# Mutations in a minibinder designed against a cupin domain

The target was a bacterial cupin type-2 domain-containing protein.

Target sequence: MPQAARPTFIRNYQEIQNEDTVILRGTNERRSIGSPFSKALGLTKLGIHHELLPPGRRTSLPHAESAEEEFVYVIEGTPDVWIDGELFRLAPGDGVGFPAGTGIAHSFLNNTDEPVRLLVVGEPNKPENRIIYPVNPELRELREDWWDDAPMRPLGPHDGKPRPAE

Starting minibinder: RRRGRGRYLTEEERERLAQMNDEERQRFFEEMLDEVDDDIVIKPPPITGMSLEDVIDKIENYLWIFHI

Backbone model:
């Protein structure tokens, strides 16, 4: 029997998932594949995404933001979170919060052979937001919104690049 | 020009798209993708043959790519 159509404000992430076409600048890496729930559901105060992170990829170049906080919850898989040059292995059910303004740089990496799925919650764009890329300083030349007075943070030895074969 | 994640197309932009052919809409799409963020490069999918509403929806999905 055909299933009744659901209200438009109930969506599966696969119905709204973007194509796998986003490359990290300065690299040949495709990043995670986003499903923008906030846009699909008409939300304006919450930035909510599902992110599919295939094996061997990362969500971003490592970065920290001055005004936009973020929360990431692991739905599936065992990614690593990169924090200030160190990796920490996560499991389903883990949540990671990044308060705005701390300077704690981060990125999520899939160093495993299985897919990772993340729920990402953040603030929508703020014009006053500034950003720093501690392991990609070359991006400063491309940006007018560099965070020049970011708090000093230690920087560990990891370069932020995924290495999926352990 | 404001850079960053998460915006909808304006009424003016939607009206412009309504008056465009497929080639012009593809170029508009490419221009919008240059707004997203300087740390990524987006290879826009073809939109030929899509309705106006589907073109708007596709563009807006990419404007909502978040910096994670």
């Amino acid at each position: 029997m055909p299933q009744a159509a659901r209200p438009t404000f109930i969506r599966n992430y696969q119905e709204i998932q973007n194509e796998d076409t986003v490359i990290l600048r300065g690299t040949n890496e495709r990043r995670s594949i986003g499903s923008p729930f906030s846009k699909a559901l008409g939300l304006t105060k919450l930035g909510i995404h599902h992110e599919l992170l295939p094996p061997g990829r990362r969500t971003s170049l490592p970065h920290a933001e001055s005004a936009e906080e973020e929360f990431v919850y692991v739905i599936e898989g065992t990614p690593d979170v990169w924090i200030d040059g160190e990796l920490f292995r996560l499991a389903p059910g883990d949540g990671v919060g990044f308060p705005a303004g701390t300077g704690i740089a981060h990125s999520f990496l899939n160093n495993t052979d299985e897919p990772v799925r993340l729920l990402v919650v953040g603030e929508p764009n703020k014009p006053e937001n500034r950003i720093i890329y501690p392991v990609n300083p070359e991006l400063r030349e491309l940006r007018e919104d560099w965070w020049d007075d970011a708090p000093m943070r230690p920087l560990g030895p990891h370069d932020g690049k995924p290495r999926p074969a352990e | 020009r404001r850079r960053g994640r998460g915006r909808y197309l304006t009424e003016e932009e939607r009206e412009r798209l309504a008056q465009m052919n497929d080639e012009e809409r593809q170029r508009f799409f490419e221009e919008m993708l240059d707004e997203v963020d300087d740390d990524i490069v987006i290879k826009p999918p073809p939109i030929t043959g899509m309705s106006l509403e589907d073109v708007i929806d596709k563009i807006e999905n990419y404007l909502w790519i978040f910096h994670i």

All structures and changes in binding described here were predicted by computation, and none was measured.

## Trial 1: Y62E

With Y62E in place, the binder was predicted to underperform the starting design. Y62, in the binder's third helix, had packed against target N18 and hydrogen-bonded to E19 and T21. Glutamate only grazed N18 and E19, probably because it lacked the ring's reach and brought a negative charge near E19. The mutation was discarded.

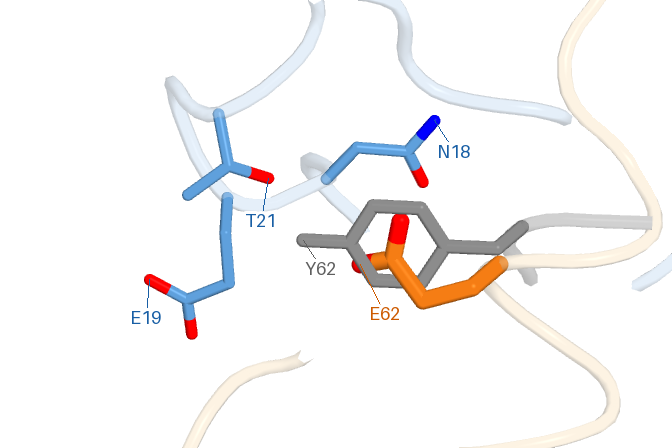
Y62E beside target N18, E19 and T21, with the old side chain in gray, the new one in orange and target residues in blue. These views use one predicted model apiece and draw its polar contacts as dashes; the text follows the consensus of the predictions, so the two can differ.

## Trial 2: R2A

In terms of predicted binding, R2A was neither a gain nor a loss. Neither arginine nor alanine made a lasting target contact from this position in the binder's N-terminal loop. The starting design was retained.

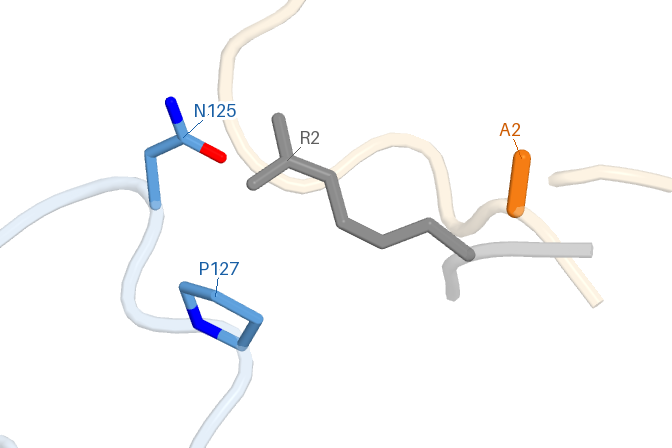
R2A with target N125 and P127.

## Trial 3: D38P

With D38P included, the binder was expected to outbind the starting design. This loop residue, shortly before the binder's strand, kept its backbone hydrogen bond to target R25, while the proline ring added packing against target L142 and R143. That nonpolar contact, perhaps aided by a stiffer loop, may explain the gain. D38P was carried forward.

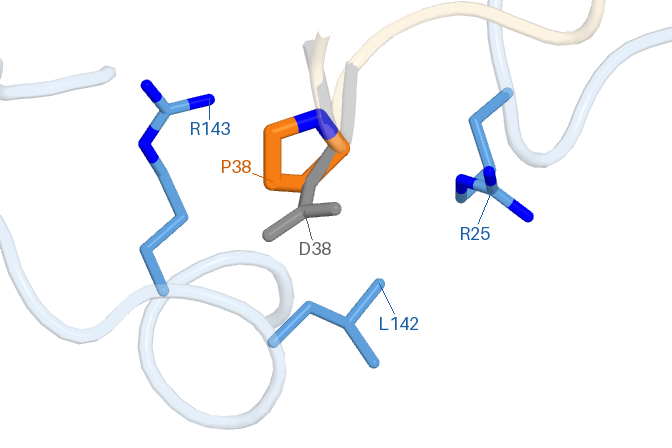
D38P with target R25, L142 and R143.

## Trial 4: Y8W

For Y8W, predicted binding improved relative to the best design so far. Both aromatic side chains at this loop position lay against target K39, although the larger indole may have covered the lysine's aliphatic stem better. Elsewhere, binder N61 gained hydrogen bonds to target N18 and the I16 backbone. Y8W was carried forward.

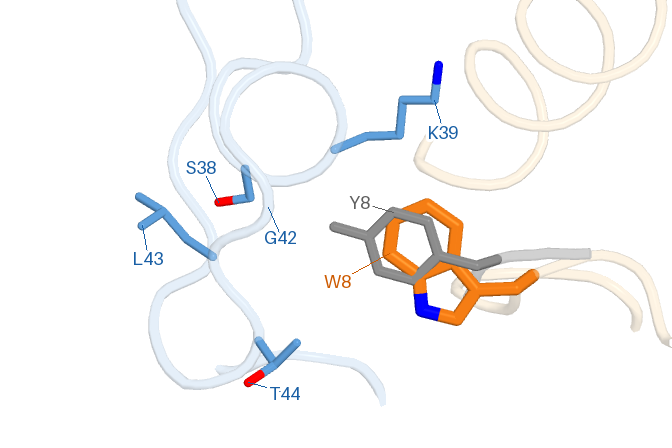
Y8W with target S38, K39, G42, L43 and T44.

## Trial 5: Y62E

Modelled binding after Y62E, now alongside W8 and P38, was reduced. Glutamate preserved the tyrosine's contact with target N18 and its hydrogen bond to the E19 backbone, but lost the bonds to the E19 and T21 side chains. One acid packed against another was probably a poor substitute, and Y62 was kept.

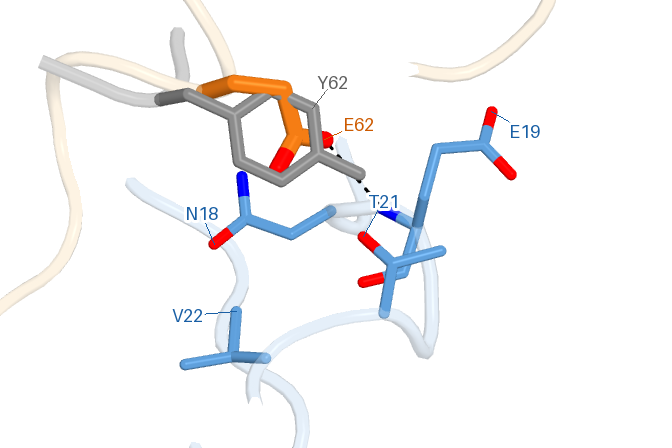
Y62E with target N18, E19, T21 and V22.

## Trial 6: N61S

The N61S variant's affinity was estimated to be close to that of the best design so far. In the third helix, serine gave up asparagine's hydrogen bond to the target I16 backbone and its packing on P36 and K39. It bonded to target N18 through both backbone and side chain, which may have compensated. N61S was not adopted.

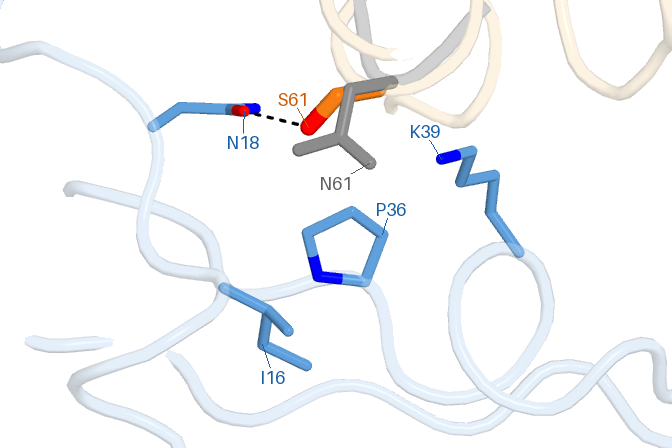
N61S with target I16, N18, P36 and K39.

## Trial 7: P38D

With the reversion P38D in place, the binder was predicted to underperform the best design so far. The backbone bond to target R25 survived, but the packing against L142 and R143 disappeared. This mirrored trial 3 and supported a role for the proline ring, which was retained.

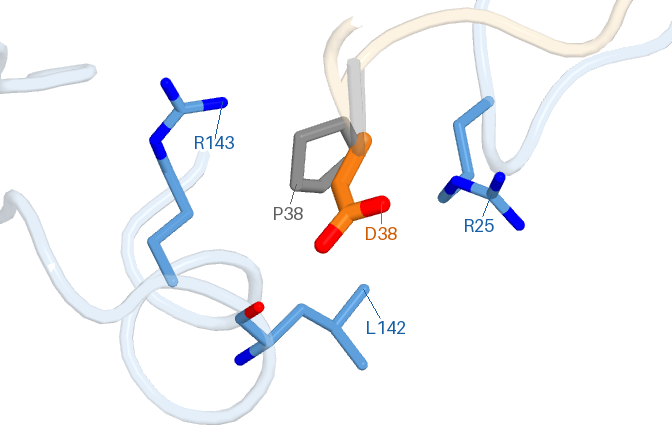
P38D with target R25, L142 and R143.

## Trial 8: R5A and V41K

In terms of predicted binding, R5A with V41K was a large step backward. In the N-terminal loop, alanine lost arginine's salt bridge to target E68 and most of its contact with N125, although binder R3 formed salt bridges to E68 and D145. In the strand, lysine kept the backbone pairing with target I23 but lost valine's packing on R25, possibly through charge repulsion. Neither mutation was tested alone, and both were discarded.

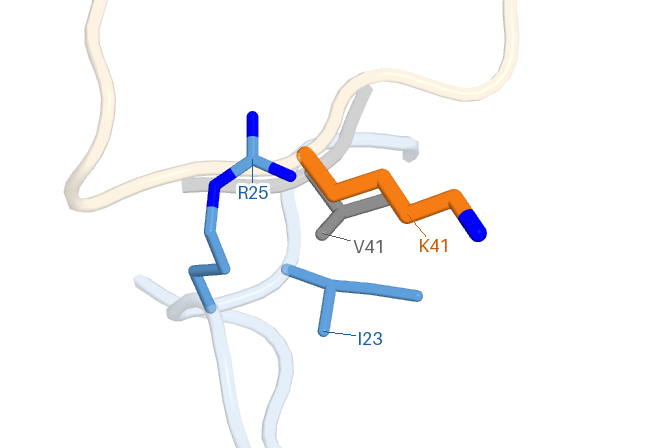
V41K with target I23 and R25.

## Trial 9: R1M and I42V

With R1M and I42V included, the binder was expected to bind less well than the best design so far. The terminal R1 had only brushed target E144, and methionine found no stable partner. In the strand, valine still packed on target V22, though with one carbon fewer than isoleucine. These small contact changes did not clearly explain the loss, and neither mutation was kept.

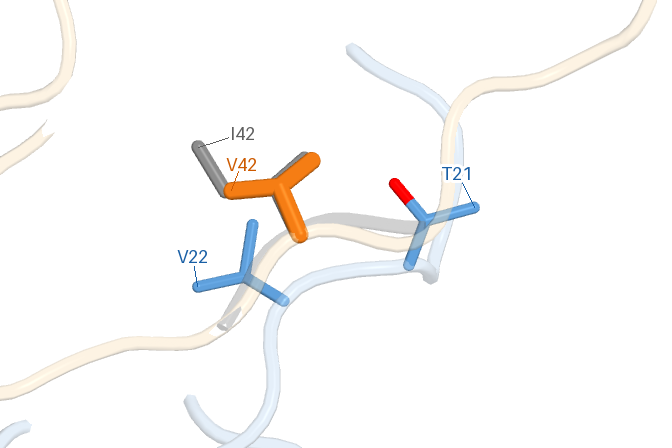
I42V with target T21 and V22.

## Trial 10: R1E

For R1E, predicted binding was essentially unchanged. The charge reversal removed only the marginal contact with target E144. This tolerance hinted that I42V had been the costlier change in trial 9, without establishing it. R1 was retained.

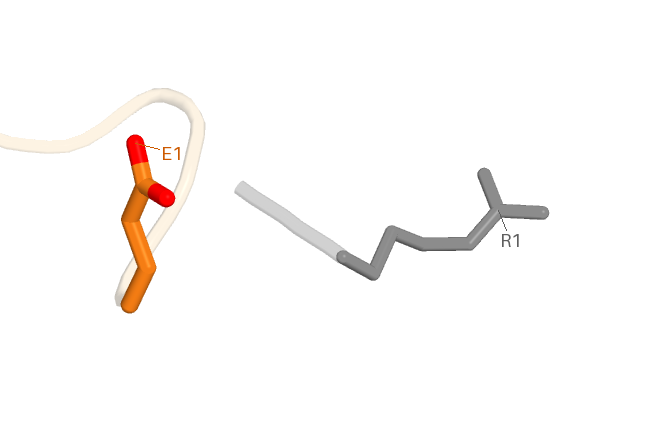
R1E, with the old binder laid onto the new pose and no target residue close enough to be drawn.

## Trial 11: D37T

Modelled binding after D37T was greatly reduced. In the loop before the binder's strand, aspartate had formed a salt bridge with target R143, which the neutral threonine hardly reached. Binder N61 also lost contacts with target I16, N18 and P36. The missing charge pair was the likeliest cause, and D37 was kept.

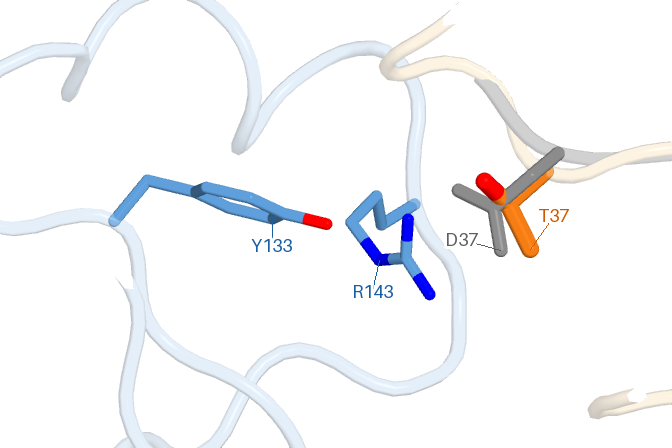
D37T with target Y133 and R143.

## Trial 12: K43E and F66M

The K43E/F66M variant's affinity was estimated to be higher than that of the best design so far. In the strand, glutamate retained backbone pairing with target T21 and packing on I23, and added a salt bridge to R30, which lysine could not make. In the C-terminal loop, methionine reproduced phenylalanine's packing on target G47 and H49 and its backbone bond to R31. The new charge pair offered a plausible explanation, but the two contributions were not separated. Both mutations were carried forward.

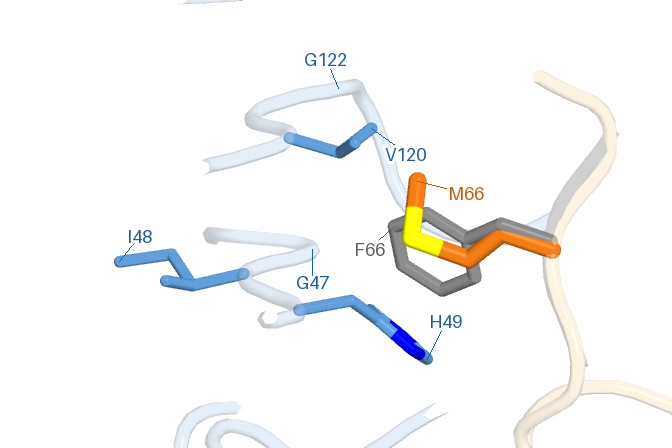
F66M with target G47, I48, H49, V120 and G122.

## Trial 13: P38E

With P38E in place, the binder was predicted to underperform the best design so far. Glutamate kept the backbone bond to target R25 and added a salt bridge to it, but, like aspartate, did not pack against L142 and R143. Proline's shape apparently mattered more here than a complementary charge, and P38 stayed.

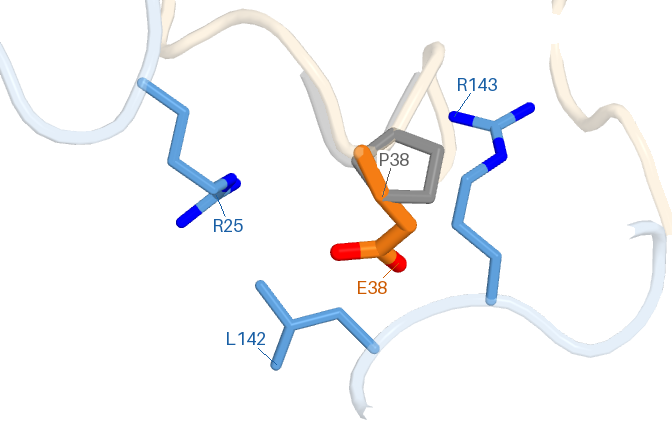
P38E with target R25, L142 and R143.

## Trial 14: W8Y and H67N

In terms of predicted binding, W8Y with H67N was a step backward. W8 had rested on target K39, G42 and T44, whereas tyrosine only skimmed that surface. In the C-terminal loop, asparagine stayed against target H63, lost histidine's packing on I131, and hydrogen-bonded to Y133 instead of E65. Either smaller side chain could have contributed, and neither was kept.

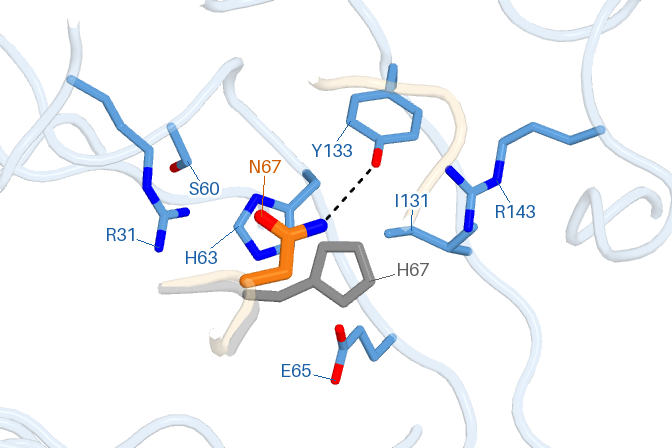
H67N with surrounding target residues, including H63, E65, I131 and Y133.

## Trial 15: Y62E

With Y62E included, the binder was expected to fall far short of the best design so far. Glutamate hydrogen-bonded to target T21 and the E19 backbone, but lost the packing on N18 and the bond to the E19 side chain. Binder K58 also stopped packing on E19. The contacts did not clearly explain why the penalty was larger this time. Y62 was retained.

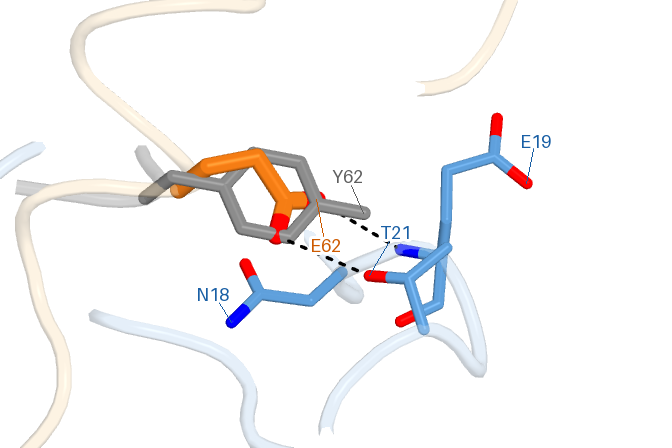
Y62E with target N18, E19 and T21.

## Trial 16: W8Y and N61S

For W8Y with N61S, predicted binding deteriorated. Tyrosine kept the contact with target K39 and bonded to the L43 backbone, but lost tryptophan's packing on G42 and T44. Serine held target N18 while releasing I16, P36 and K39. Trials 4 and 6 pointed to W8Y as the likelier cause, although they used earlier backgrounds. Both mutations were discarded.

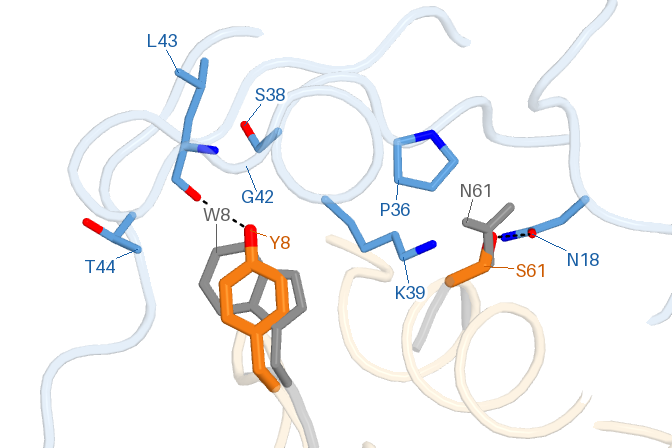
W8Y and N61S with target N18, P36, S38, K39, G42, L43 and T44.

## Trial 17: Y62E and H67N

Modelled binding after Y62E and H67N was reduced. Glutamate made only glancing contact with the tyrosine's target partners, N18, E19 and T21. Asparagine again left target I131 and exchanged the bond to E65 for one to Y133. Because Y62E had been unfavorable alone, no separate cost could be assigned to H67N. Neither was kept.

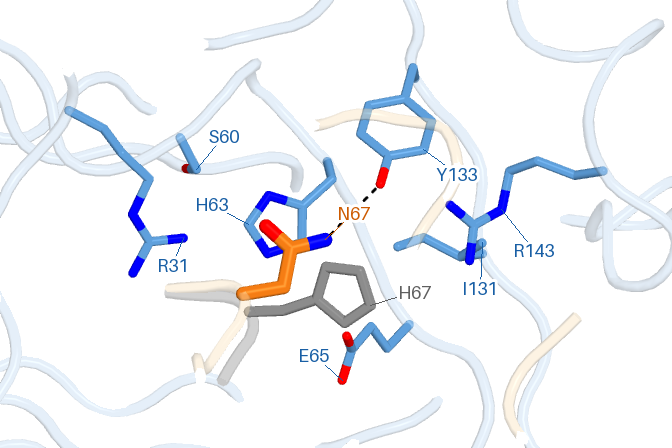
H67N with nearby target residues, including H63, E65, I131 and Y133.

## Trial 18: R2L

The R2L variant's affinity was estimated to be close to that of the best design so far. Arginine had no consistent partner, and leucine merely brushed target R143 and D145. As with alanine, this suggested that position 2 contributed little. R2L was not adopted.

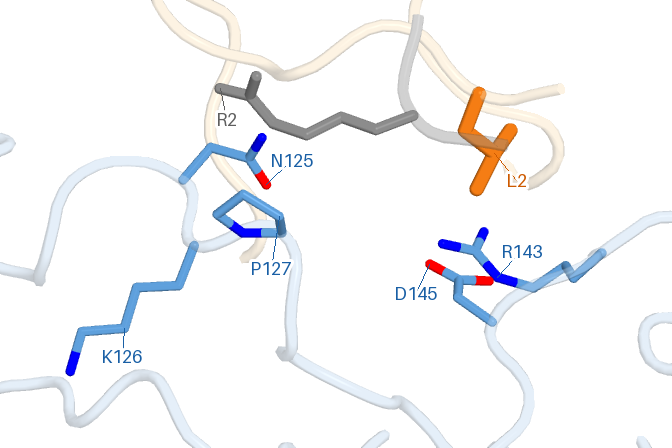
R2L with target N125, K126, P127, R143 and D145.

## Trial 19: R2Q and I68E

With R2Q and I68E in place, the binder was predicted to underperform the best design so far. Position 2 remained disengaged. The binder's C-terminal I68 had packed against target E51, T59 and V120. Glutamate gained hydrogen bonds to target T59 and, through its backbone, to H63 and H106, but left V120 and placed a negative charge beside E51. Repulsion and lost nonpolar contact probably outweighed the new bonds, although I68E was not tested alone. Both mutations were discarded.

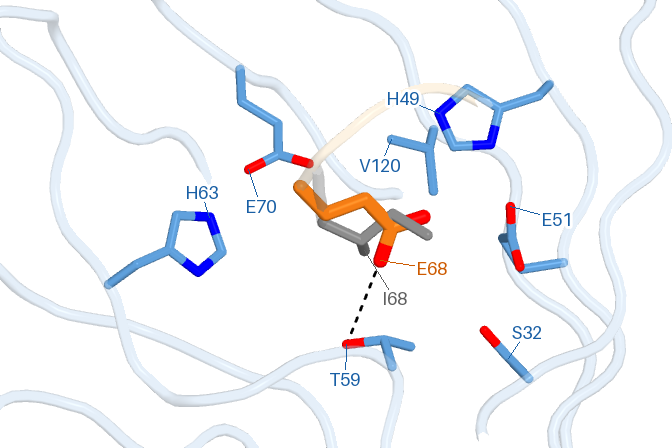
I68E with surrounding target residues, including H49, E51, T59, H63 and V120.

## Final design

The best design overall came from trial 12 and carried Y8W, D38P, K43E and F66M. It was predicted to bind far better than the starting design, with a confidently modelled interface.

Final minibinder: RRRGRGRWLTEEERERLAQMNDEERQRFFEEMLDEVDPDIVIEPPPITGMSLEDVIDKIENYLWIMHI

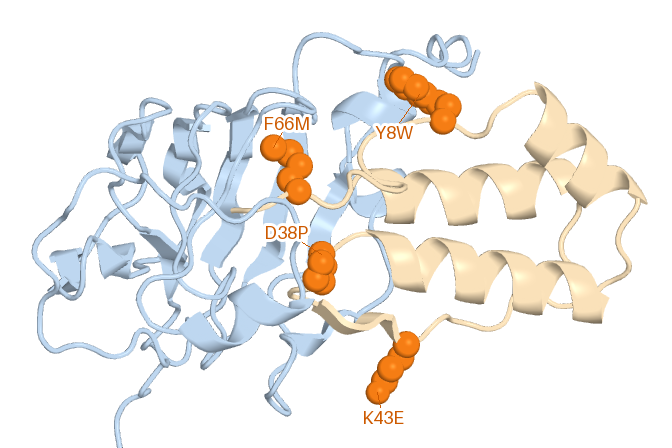
The final complex, with the target in pale blue, the binder in pale orange and side chains that differ from the start as orange spheres.

## What the predictions favored

The modelled interface rested on backbone pairing of binder D39, V41 and E43 with target R25, I23 and T21. Leading into this segment, the predictions favored an acid at binder position 37 for target R143, and proline at 38 against L142 and R143. In the third helix they favored tyrosine at 62 for target N18, E19 and T21, and in the N-terminal loop tryptophan at 8 over target K39, G42 and T44.

Other preferences rested on paired mutations and were less certain: binder R5 opposite target E68, V41 against R25, I42 against V22, E43 opposite R30, M66 against G47 and H49, H67 against H63 and I131, and I68 against V120. Binder D57 and K58 formed salt bridges with target K39 and E19, and W64 packed on target P36, S38 and K39, but these were never varied. Binder positions 1 and 2 tolerated single substitutions, and 61 accepted serine.

The predictions argued against replacing D37 with a neutral threonine, and against acids at binder positions 38, 62 and probably 68, where a new salt bridge or the remaining polar contacts did not appear to make up for the original side chain's fit.